The target was a polymerase nucleotidyl transferase domain-containing protein from Lentisphaerota, possibly a single domain of it. The site lay where a loop runs into a helix, next to short stretches of strand.

Target sequence: MCQLDRLQLLKAEIRRIAHRHHVSRIFVFGSCARREETPESDIDFLAEFNDNASLFDQIGMQQALSDMLKCKVDVIPSTSLSDPDFGAGVQKDMVAL

The binder was a 120-residue nanobody, numbered sequentially along its chain.

Starting sequence: QVQLQESGGGLVQAGGSLRLSCAASGRTFSIIEFAWFRQTPGKEREFVAAIRLSSGYTLYADSVKGRLTISRGNAKNTVSLQMNVLKPDDTAVYYCAAVARIDSRNKRYWGQGTQVTVSS

Co-folded model of the target and the binder:
Amino acid sequence: MCQLDRLQLLKAEIRRIAHRHHVSRIFVFGSCARREETPESDIDFLAEFNDNASLFDQIGMQQALSDMLKCKVDVIPSTSLSDPDFGAGVQKDMVAL
Amino acid sequence: QVQLQESGGGLVQAGGSLRLSCAASGRTFSIIEFAWFRQTPGKEREFVAAIRLSSGYTLYADSVKGRLTISRGNAKNTVSLQMNVLKPDDTAVYYCAAVARIDSRNKRYWGQGTQVTVSS
């Protein structure tokens, strides 16, 4: 279950994990950002990875956040915003942490 | 530039095995990681497995642990995905990905995908 307020309270730790994985900015999007989540909803994060980040950073961050939050987590690179269908929806809803 | 070519996909019965291969060409000396992703229609690409070439360190999605194994292939600049105890849920297009480090920047490359179909 996603709770935008919970994520905001935990943002210092979320940012610490993100920074360890070469992420400069992190956002929540999707149902959690719209406050429309169900108990089955994933938590969707959008991450701006620095140029030195690797695939292991993306997946390692996803696993670390899932472990900390006790929820299934997806981490999507911000480069996916270039897809017009995906990017338009995400930019409309996303919330900075 | 790096080009990736997947092979080894096909039809297999549930419980069966399949071995995928991915060959890299072009500026392959800069490749630091390989990975496999998969995609079913209507869904985003899902991470399956990754390997860091320098150390051999591997990482797997929880849904595939113990059944799928990523390894360096026998040929230089290849990676393999050994797929055991296959389930219908493993049906997907499997994509090879590589990360190359160029001028302190990482760039990700994708293959065209290979279909894996697991029948019940």

On the target, the site comprised loop residues N50 to S54, helical residues L55 to G60, Q63, D67 and T79, and strand residues F49 and P77. All structures were models, and every effect on binding was predicted from them, not measured. Each trial was made on, and compared with, the best design so far, called the incumbent. Mutations always refer to the binder.

Trial 1 paired E33D in CDR1 with R101Y in CDR3, a predicted regression from the starting design. One mutation shortened an acidic side chain and the other exchanged a positive charge for an aromatic ring. Neither design could be placed reliably on the target, so contacts offered no explanation.

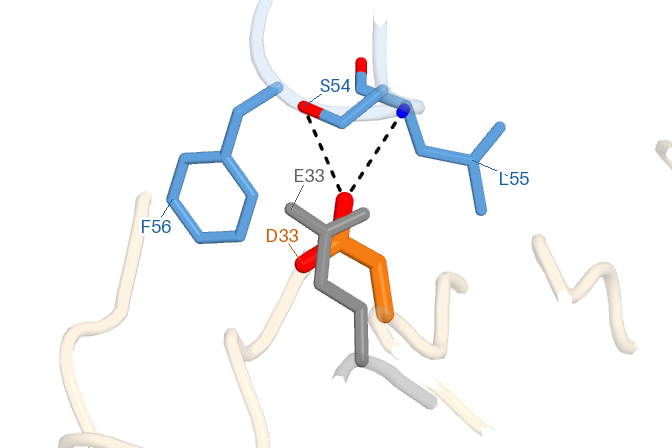
E33D near target S54, L55 and F56, with the old side chain gray, the new one orange and target residues blue. Only one of the repeated predictions is pictured each time, with dashes for its possible hydrogen bonds; only those that persist from model to model count as bonds in the text.

Once R101S was made alone in trial 2, the binder was predicted to bind much as before. Replacing the long, charged CDR3 side chain with a small hydroxyl left the binding position just as uncertain.

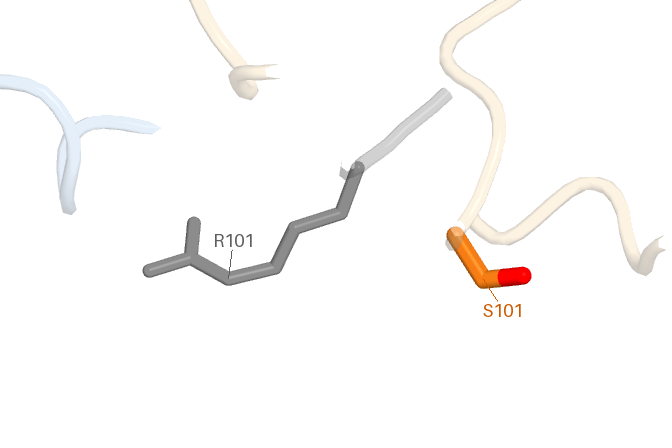
R101S, with the old binder laid onto the new pose and no target residue close enough to draw.

As for I51L in CDR2 with N106P in CDR3, trial 3 ended up binding about as well as the incumbent in the prediction. Leucine rearranged a hydrophobic side chain, while proline restricted the loop backbone and removed an amide. No dependable interface emerged.

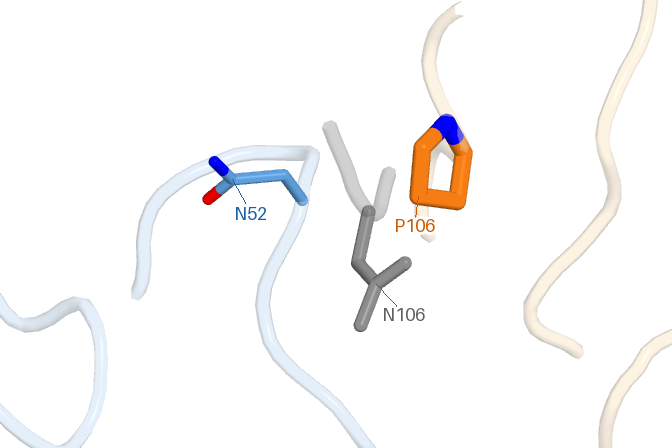
N106P near target N52, with the old binder laid onto the new pose.

In trial 4, I51M and N106R left the binder about equally potent, as modelled. A flexible hydrophobic residue and an added positive charge at those same positions still gave no settled placement.

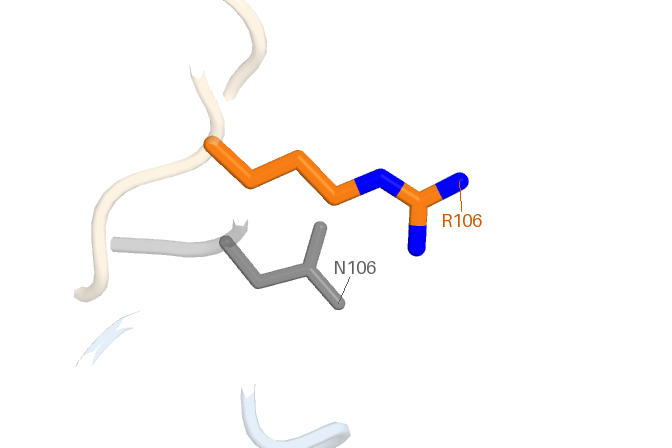
N106R, with the old binder laid onto the new pose and no target residue within drawing range.

In trial 5, A35E in CDR1 and L59I in CDR2 made for a predicted looser binder. The pair put an acid in place of a methyl group and moved a hydrophobic branch closer to the backbone. With no trustworthy complex, the cause stayed unknown, and the starting design remained the incumbent.

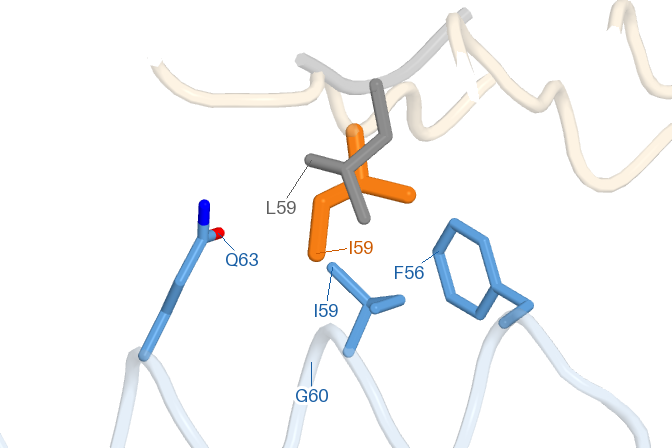
L59I beside target F56, I59, G60 and Q63.

With D103K and K107Y, both in CDR3, computed binding in trial 6 came out stronger. The nanobody now took up a defined position on the target, although neither new side chain made a steady contact. Reversing the charge at 103 may have suited a site bearing several aspartates, or the pair may have reshaped the loop; their contributions were not separated. Both were carried forward.

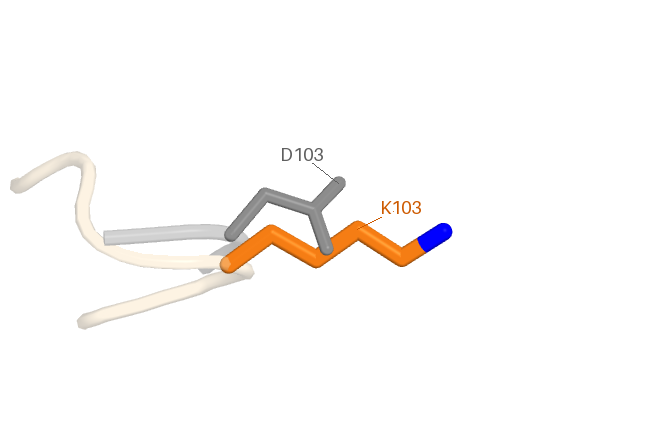
D103K, with no target residue near enough to be shown.

Trial 7 combined A50Y in CDR2 with R105N in CDR3, a predicted step back from the new incumbent. Binder A50 had rested against target F56, and binder R105 had formed a salt bridge with target D51. The variant had no reliable placement. Tyrosine may have crowded F56, and neutral asparagine could not supply the charge pairing, but either could have been responsible.

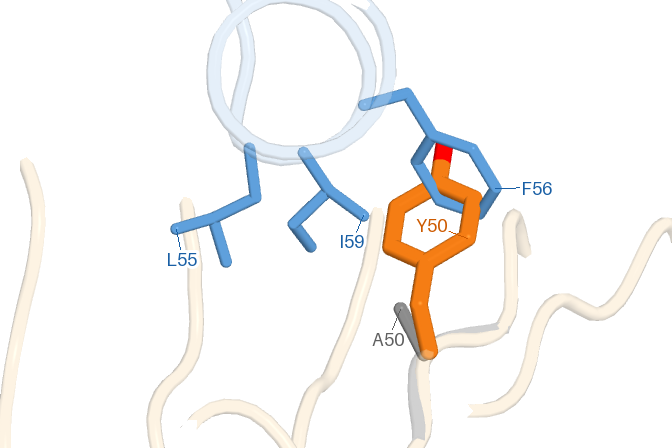
A50Y near target L55, F56 and I59, with the variant laid onto the earlier pose.

Once L59R in CDR2 and R101G in CDR3 were introduced in trial 8, the binder was predicted to bind far more loosely. Binder L59 had lain against target F56 and I59, whereas binder R101 had only grazed target N52. The defined pose was lost. Arginine was plausibly a poor match for that hydrophobic surface, though glycine could also have loosened CDR3.

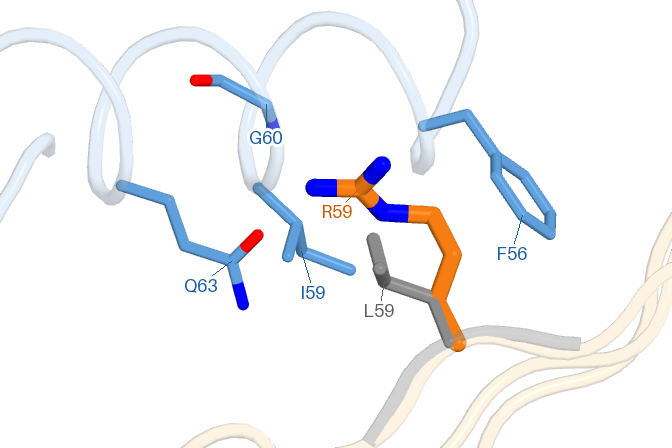
L59R near target F56, I59, G60 and Q63, with the variant laid onto the earlier pose.

As for L59Y with R101K, trial 9 ended up binding worse in the model. Lysine preserved the charge at 101 and tyrosine offered a ring to target F56 and I59, yet the placement again became uncertain. This hinted that compact leucine fitted there better than longer side chains, although position 59 was never changed alone.

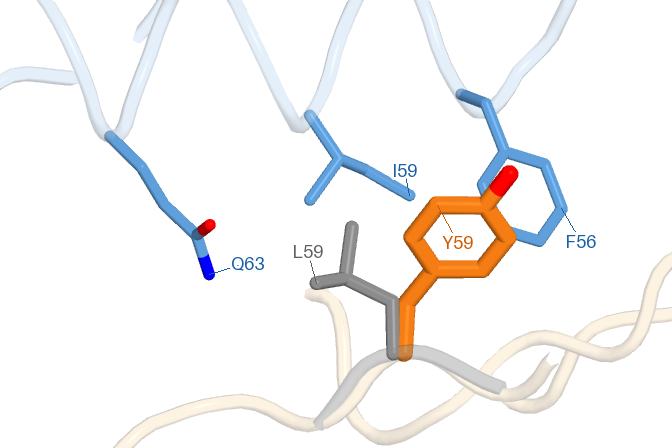
L59Y near target F56, I59 and Q63, with the variant laid onto the earlier pose.

In trial 10, S104G in CDR3 rendered the binder less potent in the prediction. The serine had only brushed target D51 and N52, which hardly explained why the variant no longer settled on the target. Glycine allows many more backbone conformations, so the cost may have come from a floppier loop.

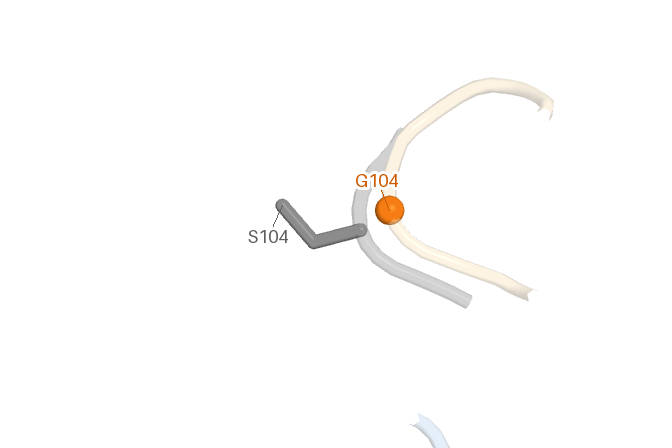
S104G, with no target residue close enough to draw.

In trial 11, E33K in CDR1 and Y57F in CDR2 gave a far looser binder by prediction. Binder E33 had hydrogen-bonded to target S54 and the backbone of L55, and both it and binder Y57 had leaned on target F56. The variant could not be positioned with confidence. Phenylalanine kept the ring, whereas lysine could not accept hydrogen bonds as the acid could, making E33K the likelier, though unproven, cause.

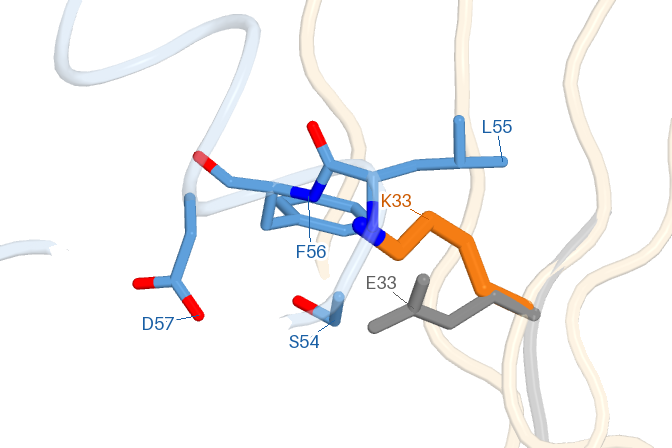
E33K near target S54, L55, F56 and D57, with the variant laid onto the earlier pose.

With I51L in CDR2 and R108W in CDR3, predicted binding in trial 12 came out weaker. Binder I51 had made only glancing contact with target F56, while binder R108 had lain against target L55 and hydrogen-bonded to Q58. No reliable arrangement survived. A broad, rigid tryptophan may have been hard to fit beside L55, but I51L could have contributed.

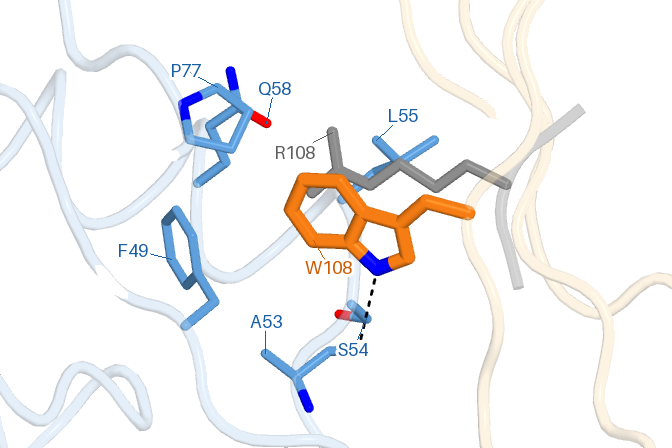
R108W among target F49, A53, S54, L55, Q58 and P77.

Trial 13 brought R101N and N106I into CDR3, a predicted regression. Binder R101 had scarcely reached target N52, but binder N106 had sat against it, hydrogen-bonding to the backbone of N52 and A53 and pairing backbone to backbone with D51. The variant's position was uncertain. Isoleucine has no polar group to offer that loop, which could account for part of the loss.

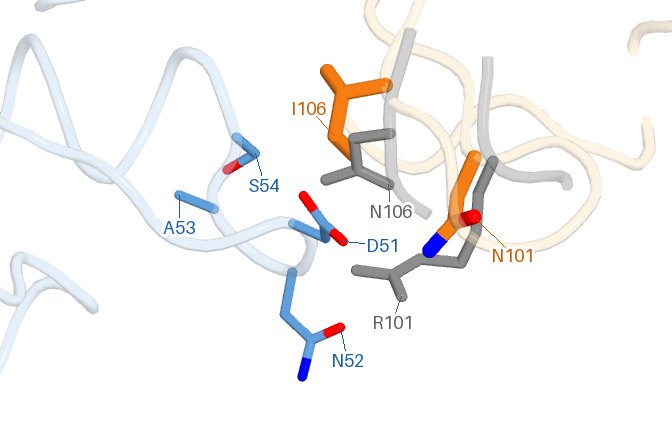
N106I and R101N near target D51, N52, A53 and S54.

Once A50T in CDR2 and S104Q in CDR3 were made in trial 14, the binder was expected to bind about as before. Threonine still met target F56, and glutamine skimmed target D51 and N52 as serine had. Modest growth therefore seemed tolerated at both positions. Neither mutation was kept, and the trial 6 design remained the incumbent.

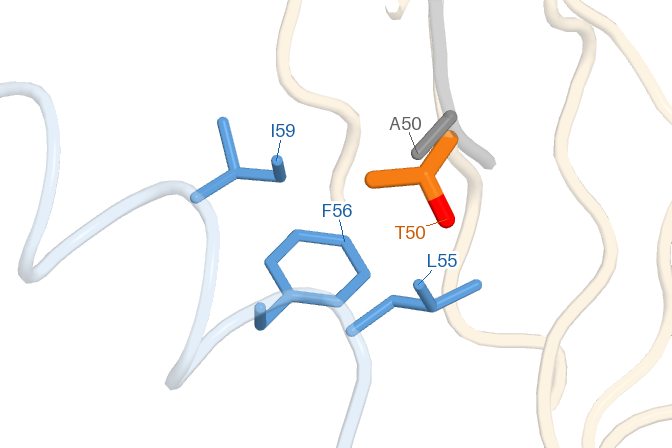
A50T beside target L55, F56 and I59.

As for Y57D in CDR2, trial 15 ended up with better predicted binding. The tyrosine had rested on target F56, which the aspartate only just reached. Elsewhere, binder R101 settled against target N52, and binder N106 lost its hydrogen bond to that residue's backbone. These changes did not clearly explain the gain, but the ring at 57 was evidently dispensable. Y57D was carried forward.

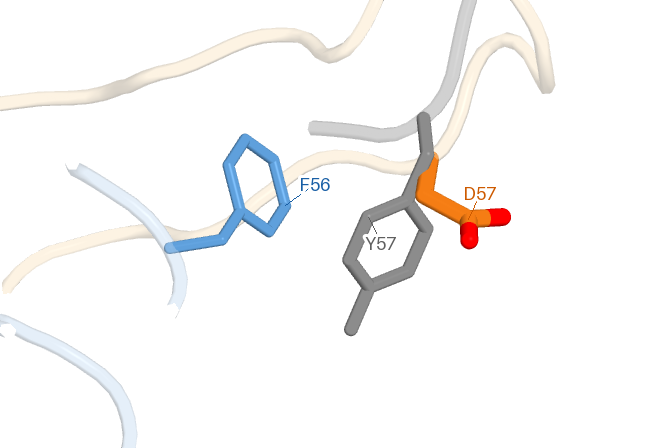
Y57D beside target F56.

In trial 16, E33D in CDR1 and R108L in CDR3 rendered the binder far more potent in the prediction. Binder D33 kept the hydrogen bond to target S54 and the contact with F56, but not the bond to the L55 backbone. Binder L108 stayed against target L55 and gave up arginine's hydrogen bond to Q58.

The pose also shifted. Binder I32 came against target S54, binder L59 reached target G60, and binder R52 formed a salt bridge with target D57, while binder N106 lost its bond to the target A53 backbone. The shorter side chains may have let the nanobody seat more snugly. E33D had been part of a predicted loss in trial 1, with another partner and background, so it could not be credited alone. Both mutations were kept.

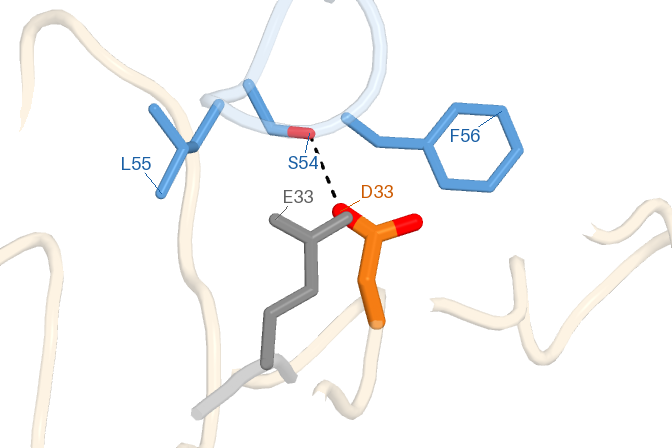
E33D beside target S54, L55 and F56.

In trial 17, V99A and Y107H in CDR3 made for a predicted tighter binder. Alanine maintained valine's contact with target L55, and histidine, like tyrosine, had no lasting target contact. Binder D33 gained a hydrogen bond to the target F56 backbone, and binder D57 closed in on F56. Meanwhile, binder L108 left target L55, binder K103 lost a hydrogen bond to the target F49 backbone, and binder D62 came near the like-charged target D67. Less bulk at 99 may have eased the approach, though the pair was not separated. Both were kept.

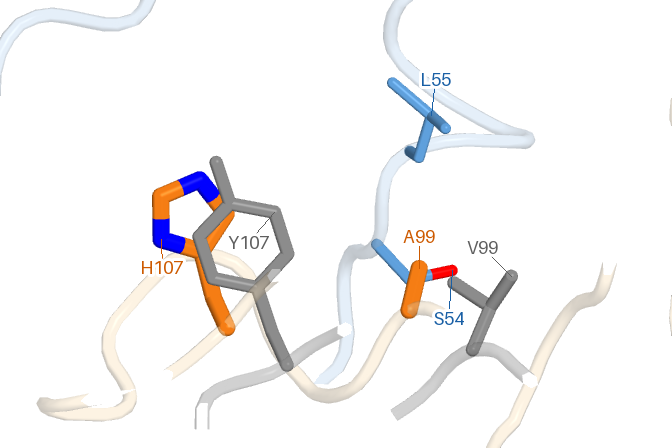
V99A and Y107H, with target S54 and L55.

The trial 17 design was the best overall, with far better predicted binding than the start and a confidently modelled interface. It carried E33D, Y57D, V99A, D103K, Y107H and R108L.

Final sequence: QVQLQESGGGLVQAGGSLRLSCAASGRTFSIIDFAWFRQTPGKEREFVAAIRLSSGDTLYADSVKGRLTISRGNAKNTVSLQMNVLKPDDTAVYYCAAAARIKSRNHLYWGQGTQVTVSS

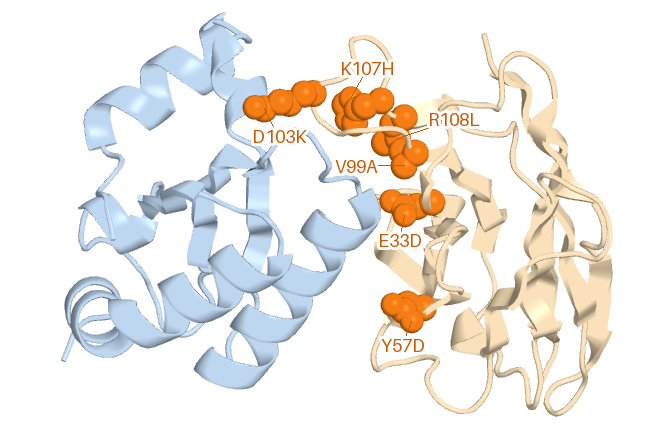
The whole final complex, with the target pale blue, the binder pale orange and side chains that differ from the start as orange spheres.

The predictions favored a binder that covered the hydrophobic target residues L55, F56 and I59 with closely fitting side chains. Binder framework F37 and A99 met L55, framework F47 met I59, a small residue at 50 met F56, and leucine at 59 spanned F56, I59 and G60. Binder I102 lay against target F49, A53, S54 and P77 and paired with the A53 backbone.

Around this core, the models favored complementary polar groups. A short acid at binder 33 hydrogen-bonded to target S54 and the F56 backbone. Binder R52 also bonded to S54 and paired with target D57, binder K103 paired with target D51, and binder Y60 made a backbone hydrogen bond to target Q63. Binder positions 57 and 108 did not need large side chains.

The predictions argued most directly against glycine at binder 104. From paired mutations, and so less certainly, they also disfavored lysine at 33, tyrosine at 50, arginine or tyrosine at 59, asparagine at 105, isoleucine at 106 and tryptophan at 108. Overall, they favored a compact hydrophobic fit over L55 and F56, a hydrogen-bond acceptor at the start of the target helix, and positive charges facing target D51 and D57.